The target was the tRNA threonylcarbamoyladenosine biosynthesis protein TsaE, from Bacteria candidate phyla.

Target sequence: MLYSSKNEQETQQIAKNLSSNLKGGEILALVGNLGAGKTTFIQGLGLSLGIDRVISPTFILMRKYKTKRFSFYHIDLYRLEVNLKEEIKNLGITDIWGKKENVVAIEWADKIKDLLPKNTIWINFKNIKNQERQIEII

Starting minibinder sequence: SEERRELARALEELIEELARERESLPPEDREVAARVIAALARLVKRGGSFRDLGREAGVSEREVNRIFVKYELHGDLFDEAFHRFYEAIERYQ

A model of the two together, with the target as the first chain:
Amino acid sequence: MLYSSKNEQETQQIAKNLSSNLKGGEILALVGNLGAGKTTFIQGLGLSLGIDRVISPTFILMRKYKTKRFSFYHIDLYRLEVNLKEEIKNLGITDIWGKKENVVAIEWADKIKDLLPKNTIWINFKNIKNQERQIEII
Amino acid sequence: SEERRELARALEELIEELARERESLPPEDREVAARVIAALARLVKRGGSFRDLGREAGVSEREVNRIFVKYELHGDLFDEAFHRFYEAIERYQ
């Protein structure tokens, strides 16, 4: 599915619509340049799930939020450059995705594409102009 | 400033929470967790940069990140203090 978004509110609405279909076990892989709307999208997911505020965990890597139906994990791989695949496995992060009790959203997920299951939902963000974005959900 | 005082209070609350939840971590992670907690306390006291947390604790940045990931996996850090800590890191490093 291909969406156009004129502003942050529309980006969050696209995320809210996706969130209504989450059952548990989904892996959301967000790919795009800095400022392309990845964090805004995850904020929209969080609002729909009843999370007061989602803050990118760029410095700490990962943040867990409890929701009524599952645990929501927000992972940001921006700062990780060396031995990512080994590090992700050794940290135990590969143990949380694909599980029915968890939904995992990963920023900069292209860095670990080889580790992600085939049923991963890929969300590609492109800047068009001004606040306009193109969002593709595969 | 008031903003800096609020940050200091939030970080002191986080330090207490991390200390309480340390026993929830796997035994092999508890010593490194204690060093990270002590380092965080020293940085808060002197107004240091959180980019220096690994150096202050005598561990790598990877080990710092690993410890916080372990807290998320094994602990129950679902309170306002932890939320404020993440906001503070994004704002002040």

Every structure and binding outcome described here was predicted by computation rather than measured.

The first candidate, E72Q+I89F, left the binder about as sticky toward the target as before, by prediction. Glutamine gave up the salt bridge to target R63 but still hydrogen-bonded to the backbone of target K64, and added a bond to that of M62. Binder F89 kept target F59 and lost I60. The salt bridge appeared dispensable in this pairing, and the starting design remained the running best.

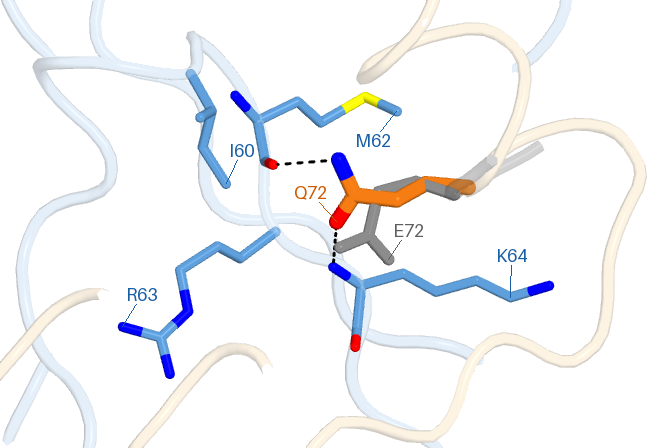
E72Q, with the old side chain in gray, the new one in orange, and target I60, M62, R63 and K64 in blue. These views use one predicted model apiece and draw its polar contacts as dashes; the text goes by what most predictions agree on, which may be fewer bonds.

Under F50I+I89V, predicted affinity went down. Binder F50 had grazed target F59, while I89 had rested against both F59 and I60. Two smaller side chains may have covered this hydrophobic patch less well, but the candidate could not be placed reliably on the target.

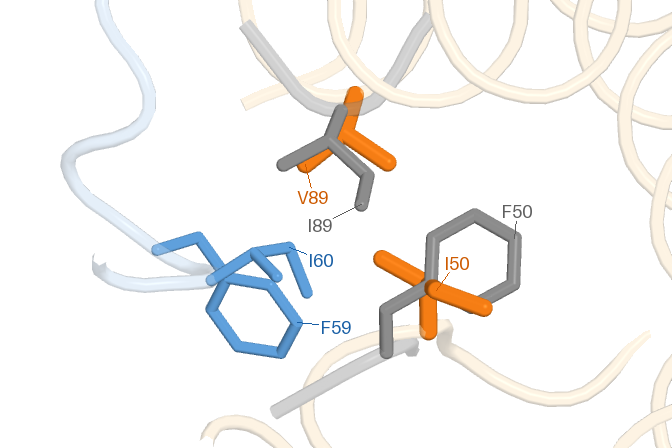
I89V and F50I laid onto the earlier design's pose, near target F59 and I60.

What V69M+H83W did to modelled binding was weaken it. Binder V69 had sat against target M62 and L91, and H83 against target R53 and I55. Either larger replacement could have crowded its site, although no dependable arrangement of the complex emerged to show this.

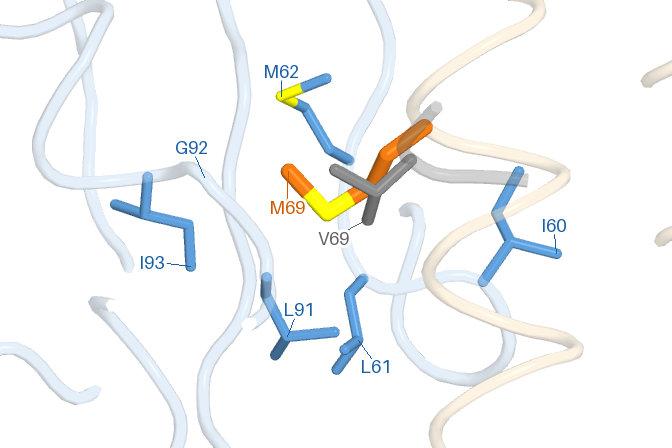
V69M among target I60, L61, M62, L91, G92 and I93.

Computed affinity following R62E+L73E turned out lower, and the binding geometry was uncertain. Binder R62 had formed a salt bridge with target E87, and L73 had touched target M62. One glutamate may have introduced repulsion, and the other a charge on a nonpolar surface; the pair did not separate these costs.

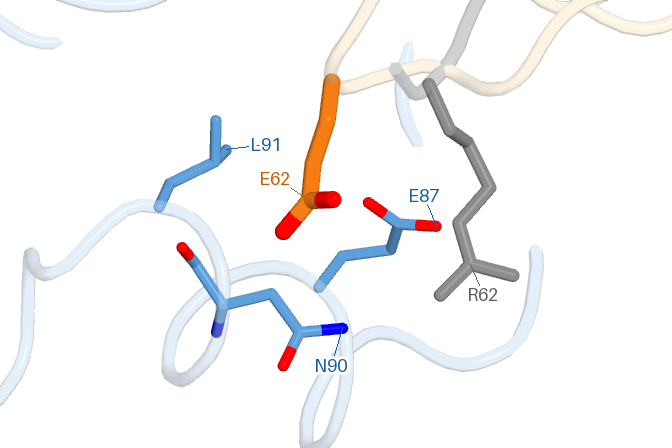
R62E near target E87, N90 and L91.

With E72G+H83L, predicted binding stayed about where it was, and the running best did not change. Glycine lost the side-chain contacts to target M62 and R63 but made a backbone-to-backbone hydrogen bond with target K64. Leucine took over the histidine's contacts with target R53 and I55. The binder also shifted, bringing its N65 to target R79 and its F68 to target F59, which may have offset the losses.

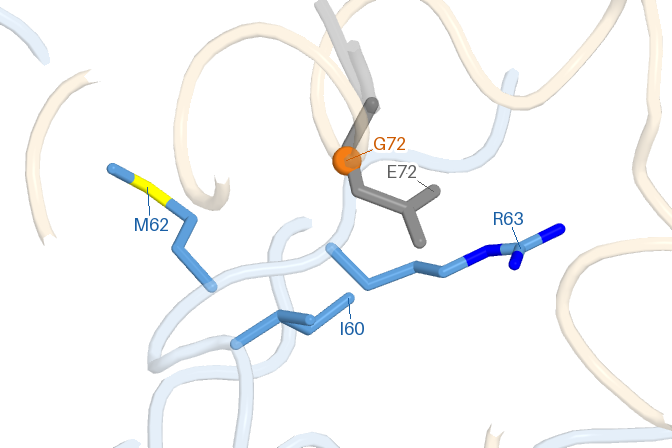
E72G near target I60, M62 and R63, with the old binder laid onto the new pose.

In predicted binding, the L14Y+F78L variant was greatly improved, and it became the running best. Neither original residue had held a steady contact. Now Y14, in the binder's first helix, brushed target I60, and the loop residue L78 brushed target R63. These light touches hardly explained so large a gain. The pair may have helped seat the fourth helix, where binder N65 gained a hydrogen bond to target R79, F68 met target F59, and the E72 backbone bonded to target K64.

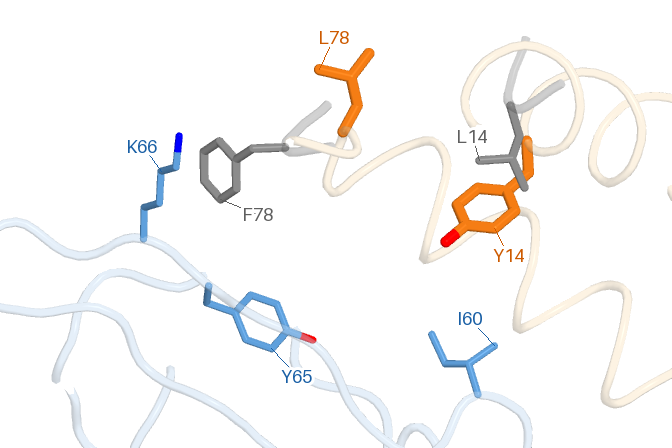
F78L and L14Y with target I60, Y65 and K66.

E72W+L78Q rendered the modelled binder far less sticky toward the target. Binder E72 had lain along target M62 and R63, pairing with the arginine's charge and hydrogen-bonding to K64. A bulky indole plausibly obstructed this close approach to the target strand. No trustworthy placement was obtained, however, and the glutamine may have contributed.

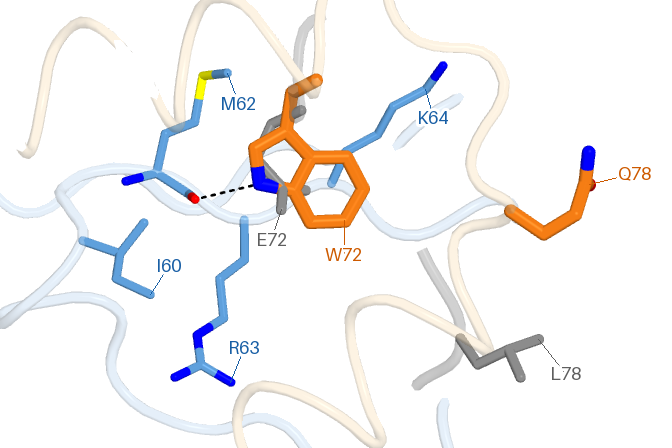
E72W and L78Q with target I60, M62, R63 and K64.

Under L73M+L78S, expected affinity went up, and both mutations were carried forward. Binder M73 retained the contact with target M62 and extended to G92 and I96, as a longer, flexible nonpolar chain can. Binder S78 replaced a glancing contact with a hydrogen bond from its backbone to target R63, perhaps because a small residue let the loop settle closer. Binder E72 also gained target I60 and F82 gained target P57, while a salt bridge between binder E61 and target R79 was lost.

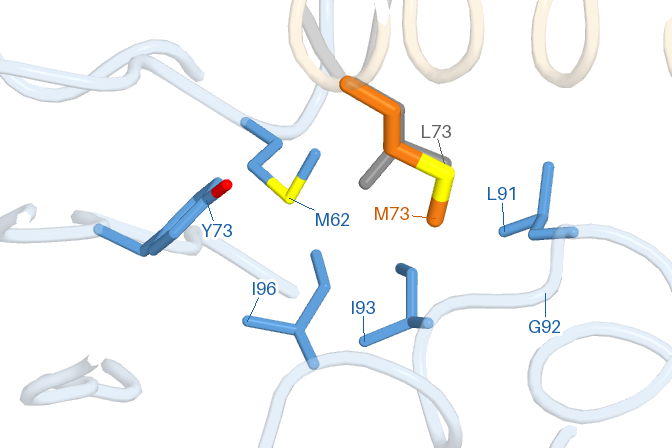
L73M near target M62, L91, G92, I93 and I96.

The predicted effect of R62Q+H83R was to weaken binding. In the running best, binder R62 lay against target N90, whereas glutamine only skimmed target E87. Binder H83 had contacted target R53 and I55 and hydrogen-bonded to the R53 backbone. Arginine held none of these contacts steadily, possibly because it was repelled by target R53. The backbone bond from binder S78 to target R63 also disappeared.

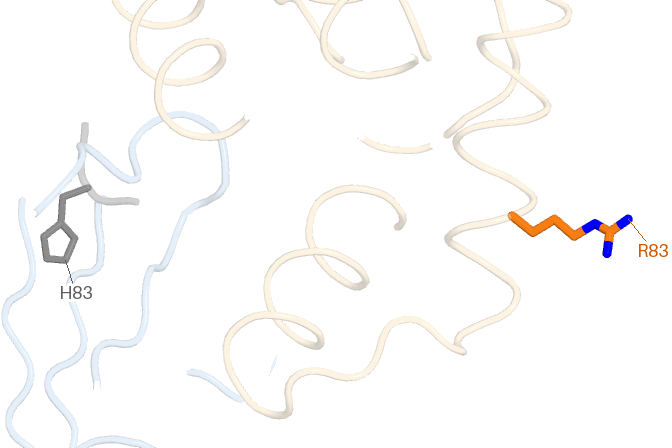
H83R, with the old binder laid onto the new pose and no target residue close enough to be drawn.

Modelled affinity following N65W+F82Q turned out far lower. Binder W65 kept target L61, reached L80, and exchanged the hydrogen bond to R79 for one to the F59 backbone. Binder F82 had spanned target P57, I60 and R63, but glutamine scarcely reached R63 alone. Losing the ring's broad nonpolar face was a likely cost. The tryptophan may also have disturbed its helix, since binder R62, F68 and V69 each lost a contact.

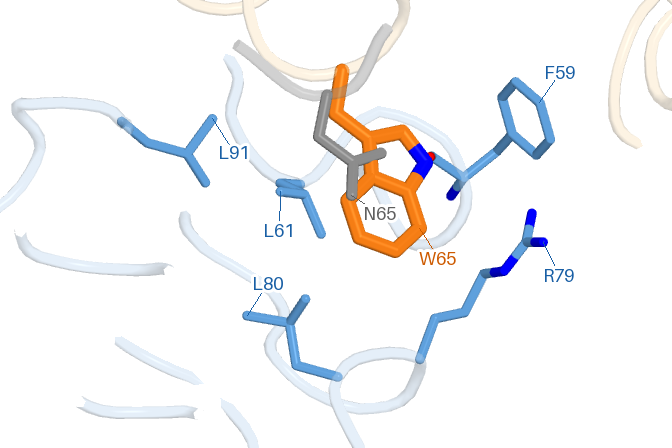
N65W with target F59, L61, R79, L80 and L91.

When it came to E72Y+Y86V, predicted binding got much worse, with no reliable docking arrangement. Binder E72 had engaged target I60, M62, R63 and K64. Binder Y86 had covered target I55, P57, F59 and I60 and hydrogen-bonded to that loop's backbone. Both were well connected, so this candidate alone could not show which mutation mattered.

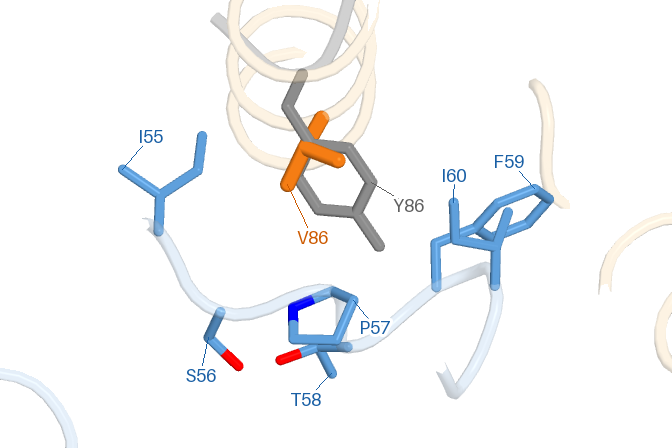
Y86V beside the target loop from I55 to I60.

The G75Y+S78K variant was impaired in computed binding. Binder G75 and S78 had used their backbones to hydrogen-bond to target K64 and R63, respectively, and their replacements made only marginal contact with those residues. Larger side chains may have pushed the loop out of position, with lysine also bringing positive charge near target R63. Binder D76 gained a salt bridge to target K64, but F82 lost target P57.

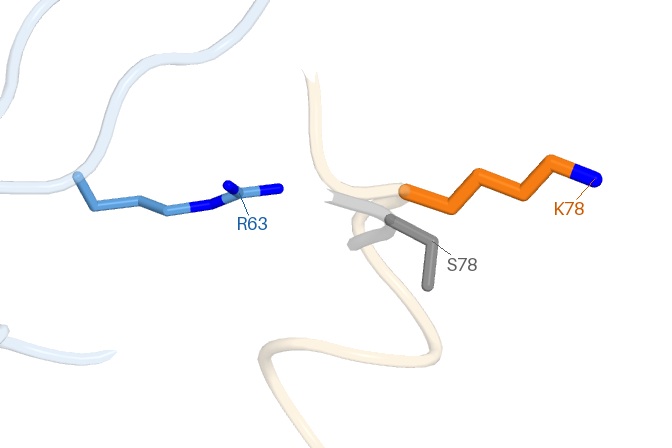
S78K beside target R63.

R62Y+F82H made the binder far less sticky in the prediction. Binder Y62 gained contacts, lying against target E87, N90 and L91 and bonding to the N90 backbone. Binder H82 kept target R63 but lost P57 and I60, and the backbone bonds from binder E72 and L77 to the target strand vanished. As with glutamine, a more polar residue at position 82 seemed poorly matched to the proline and isoleucine, although the tyrosine could not be cleared of a role.

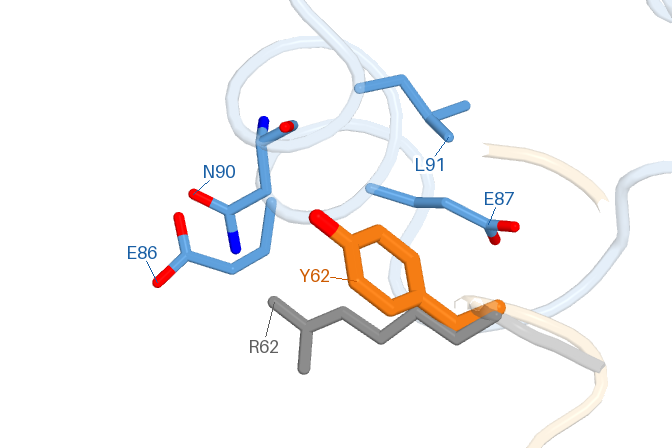
R62Y with target E86, E87, N90 and L91.

Under Y86V+E87Y, predicted affinity rose, giving a new running best. Binder V86 retained only target I55, surrendering the tyrosine's other contacts and its hydrogen bonds to the loop. Binder Y87 lost the salt bridge to target R53 and found no steady partner. The contacts did not explain the gain. The result did suggest that Y86 was dispensable, and that E72Y had been the likelier liability in E72Y+Y86V.

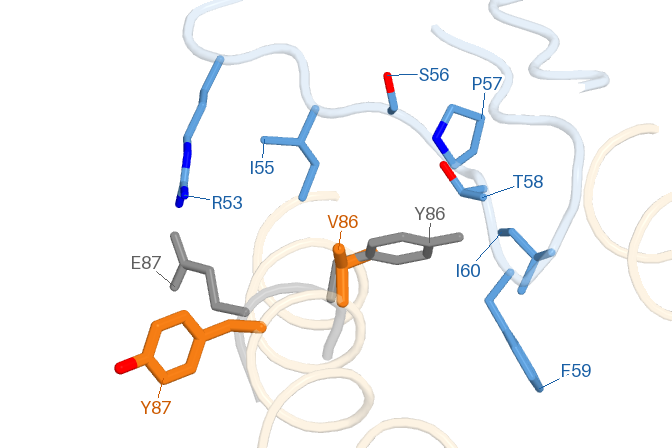
Y86V and E87Y with target R53 and the loop from I55 to I60.

What L77N+F82W did to expected binding was weaken it greatly, leaving the binder's placement unresolved. The backbone of binder L77 had bonded to target R63, and F82 had fitted against target P57, I60 and R63. Tryptophan may have been too large for that site, or asparagine may have altered the loop that presented the backbone bond.

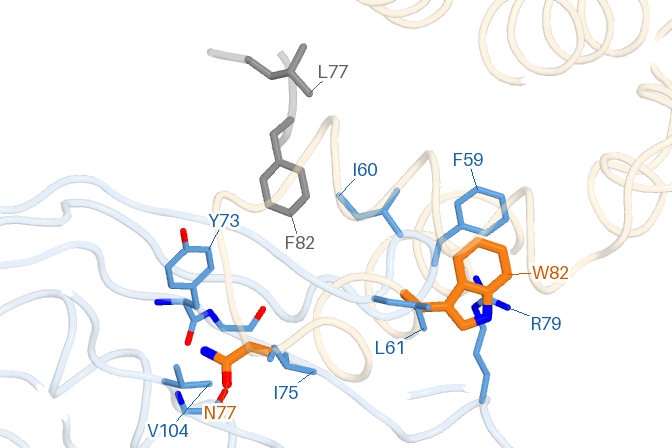
F82W and L77N laid onto the earlier design's pose, with target residues including F59, I60, L61 and R79.

Computed affinity following E72Y+V86T turned out far lower, again without a dependable model of the complex. Threonine put a hydroxyl where binder V86 had met the nonpolar target I55, which may have carried a cost. Stronger suspicion fell on binder position 72: every candidate with an aromatic residue there fared far worse, whereas those with glutamine or glycine held level.

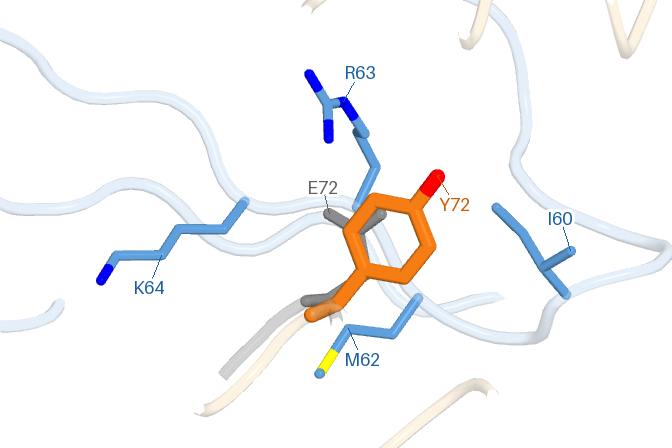
E72Y with target I60, M62, R63 and K64.

The best design overall was the Y86V+E87Y candidate, which carried L14Y+L73M+F78S+Y86V+E87Y relative to the start and was predicted to bind far better than it.

Final sequence: SEERRELARALEEYIEELARERESLPPEDREVAARVIAALARLVKRGGSFRDLGREAGVSEREVNRIFVKYEMHGDLSDEAFHRFVYAIERYQ

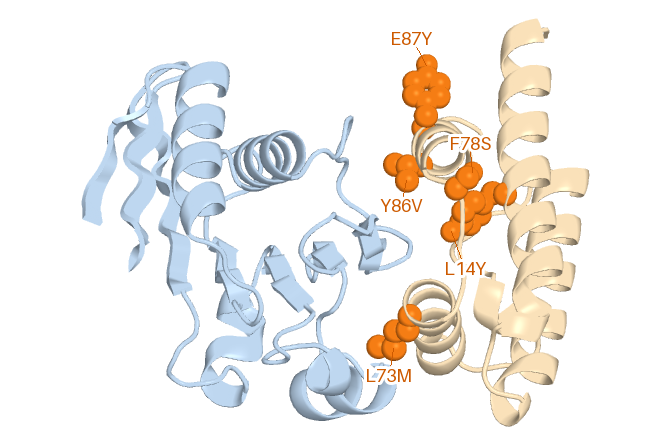
The whole final complex, with the target in pale blue, the binder in pale orange, and side chains that differ from the start as orange spheres.

The predictions favored a binder that covered the target's hydrophobic stretch from F59 to M62 and closely approached the strand at R63 and K64. In the final design, binder F50, F68, F85 and I89 gathered around target F59, V69 met target L61, M62 and L91, and the flexible M73 reached target M62 and G92. Phenylalanine was preferred at binder position 82, against target P57, I60 and R63, while valine sufficed at 86 against target I55. Tyrosines at binder positions 14 and 87 arrived in favorable pairs despite making little or no contact.

Around this nonpolar center, the favored design placed E72 and D79 against target R63, R62 against the acidic target E86 and E87, N65 against target R79, and H83 against target R53 and I55. At binder position 72, avoiding bulk seemed to matter more than keeping charge, and small residues at 75 and 78 appeared to suit a loop that bonded through its backbone.

Because the mutations came in pairs, each of these preferences remained an inference. With that limit, the predictions argued against aromatic residues at binder position 72, polar or oversized replacements at 82, bulkier or positively charged replacements for G75 and S78, arginine or tryptophan at 83, and acidic residues facing target E87 or the nonpolar surface around target M62.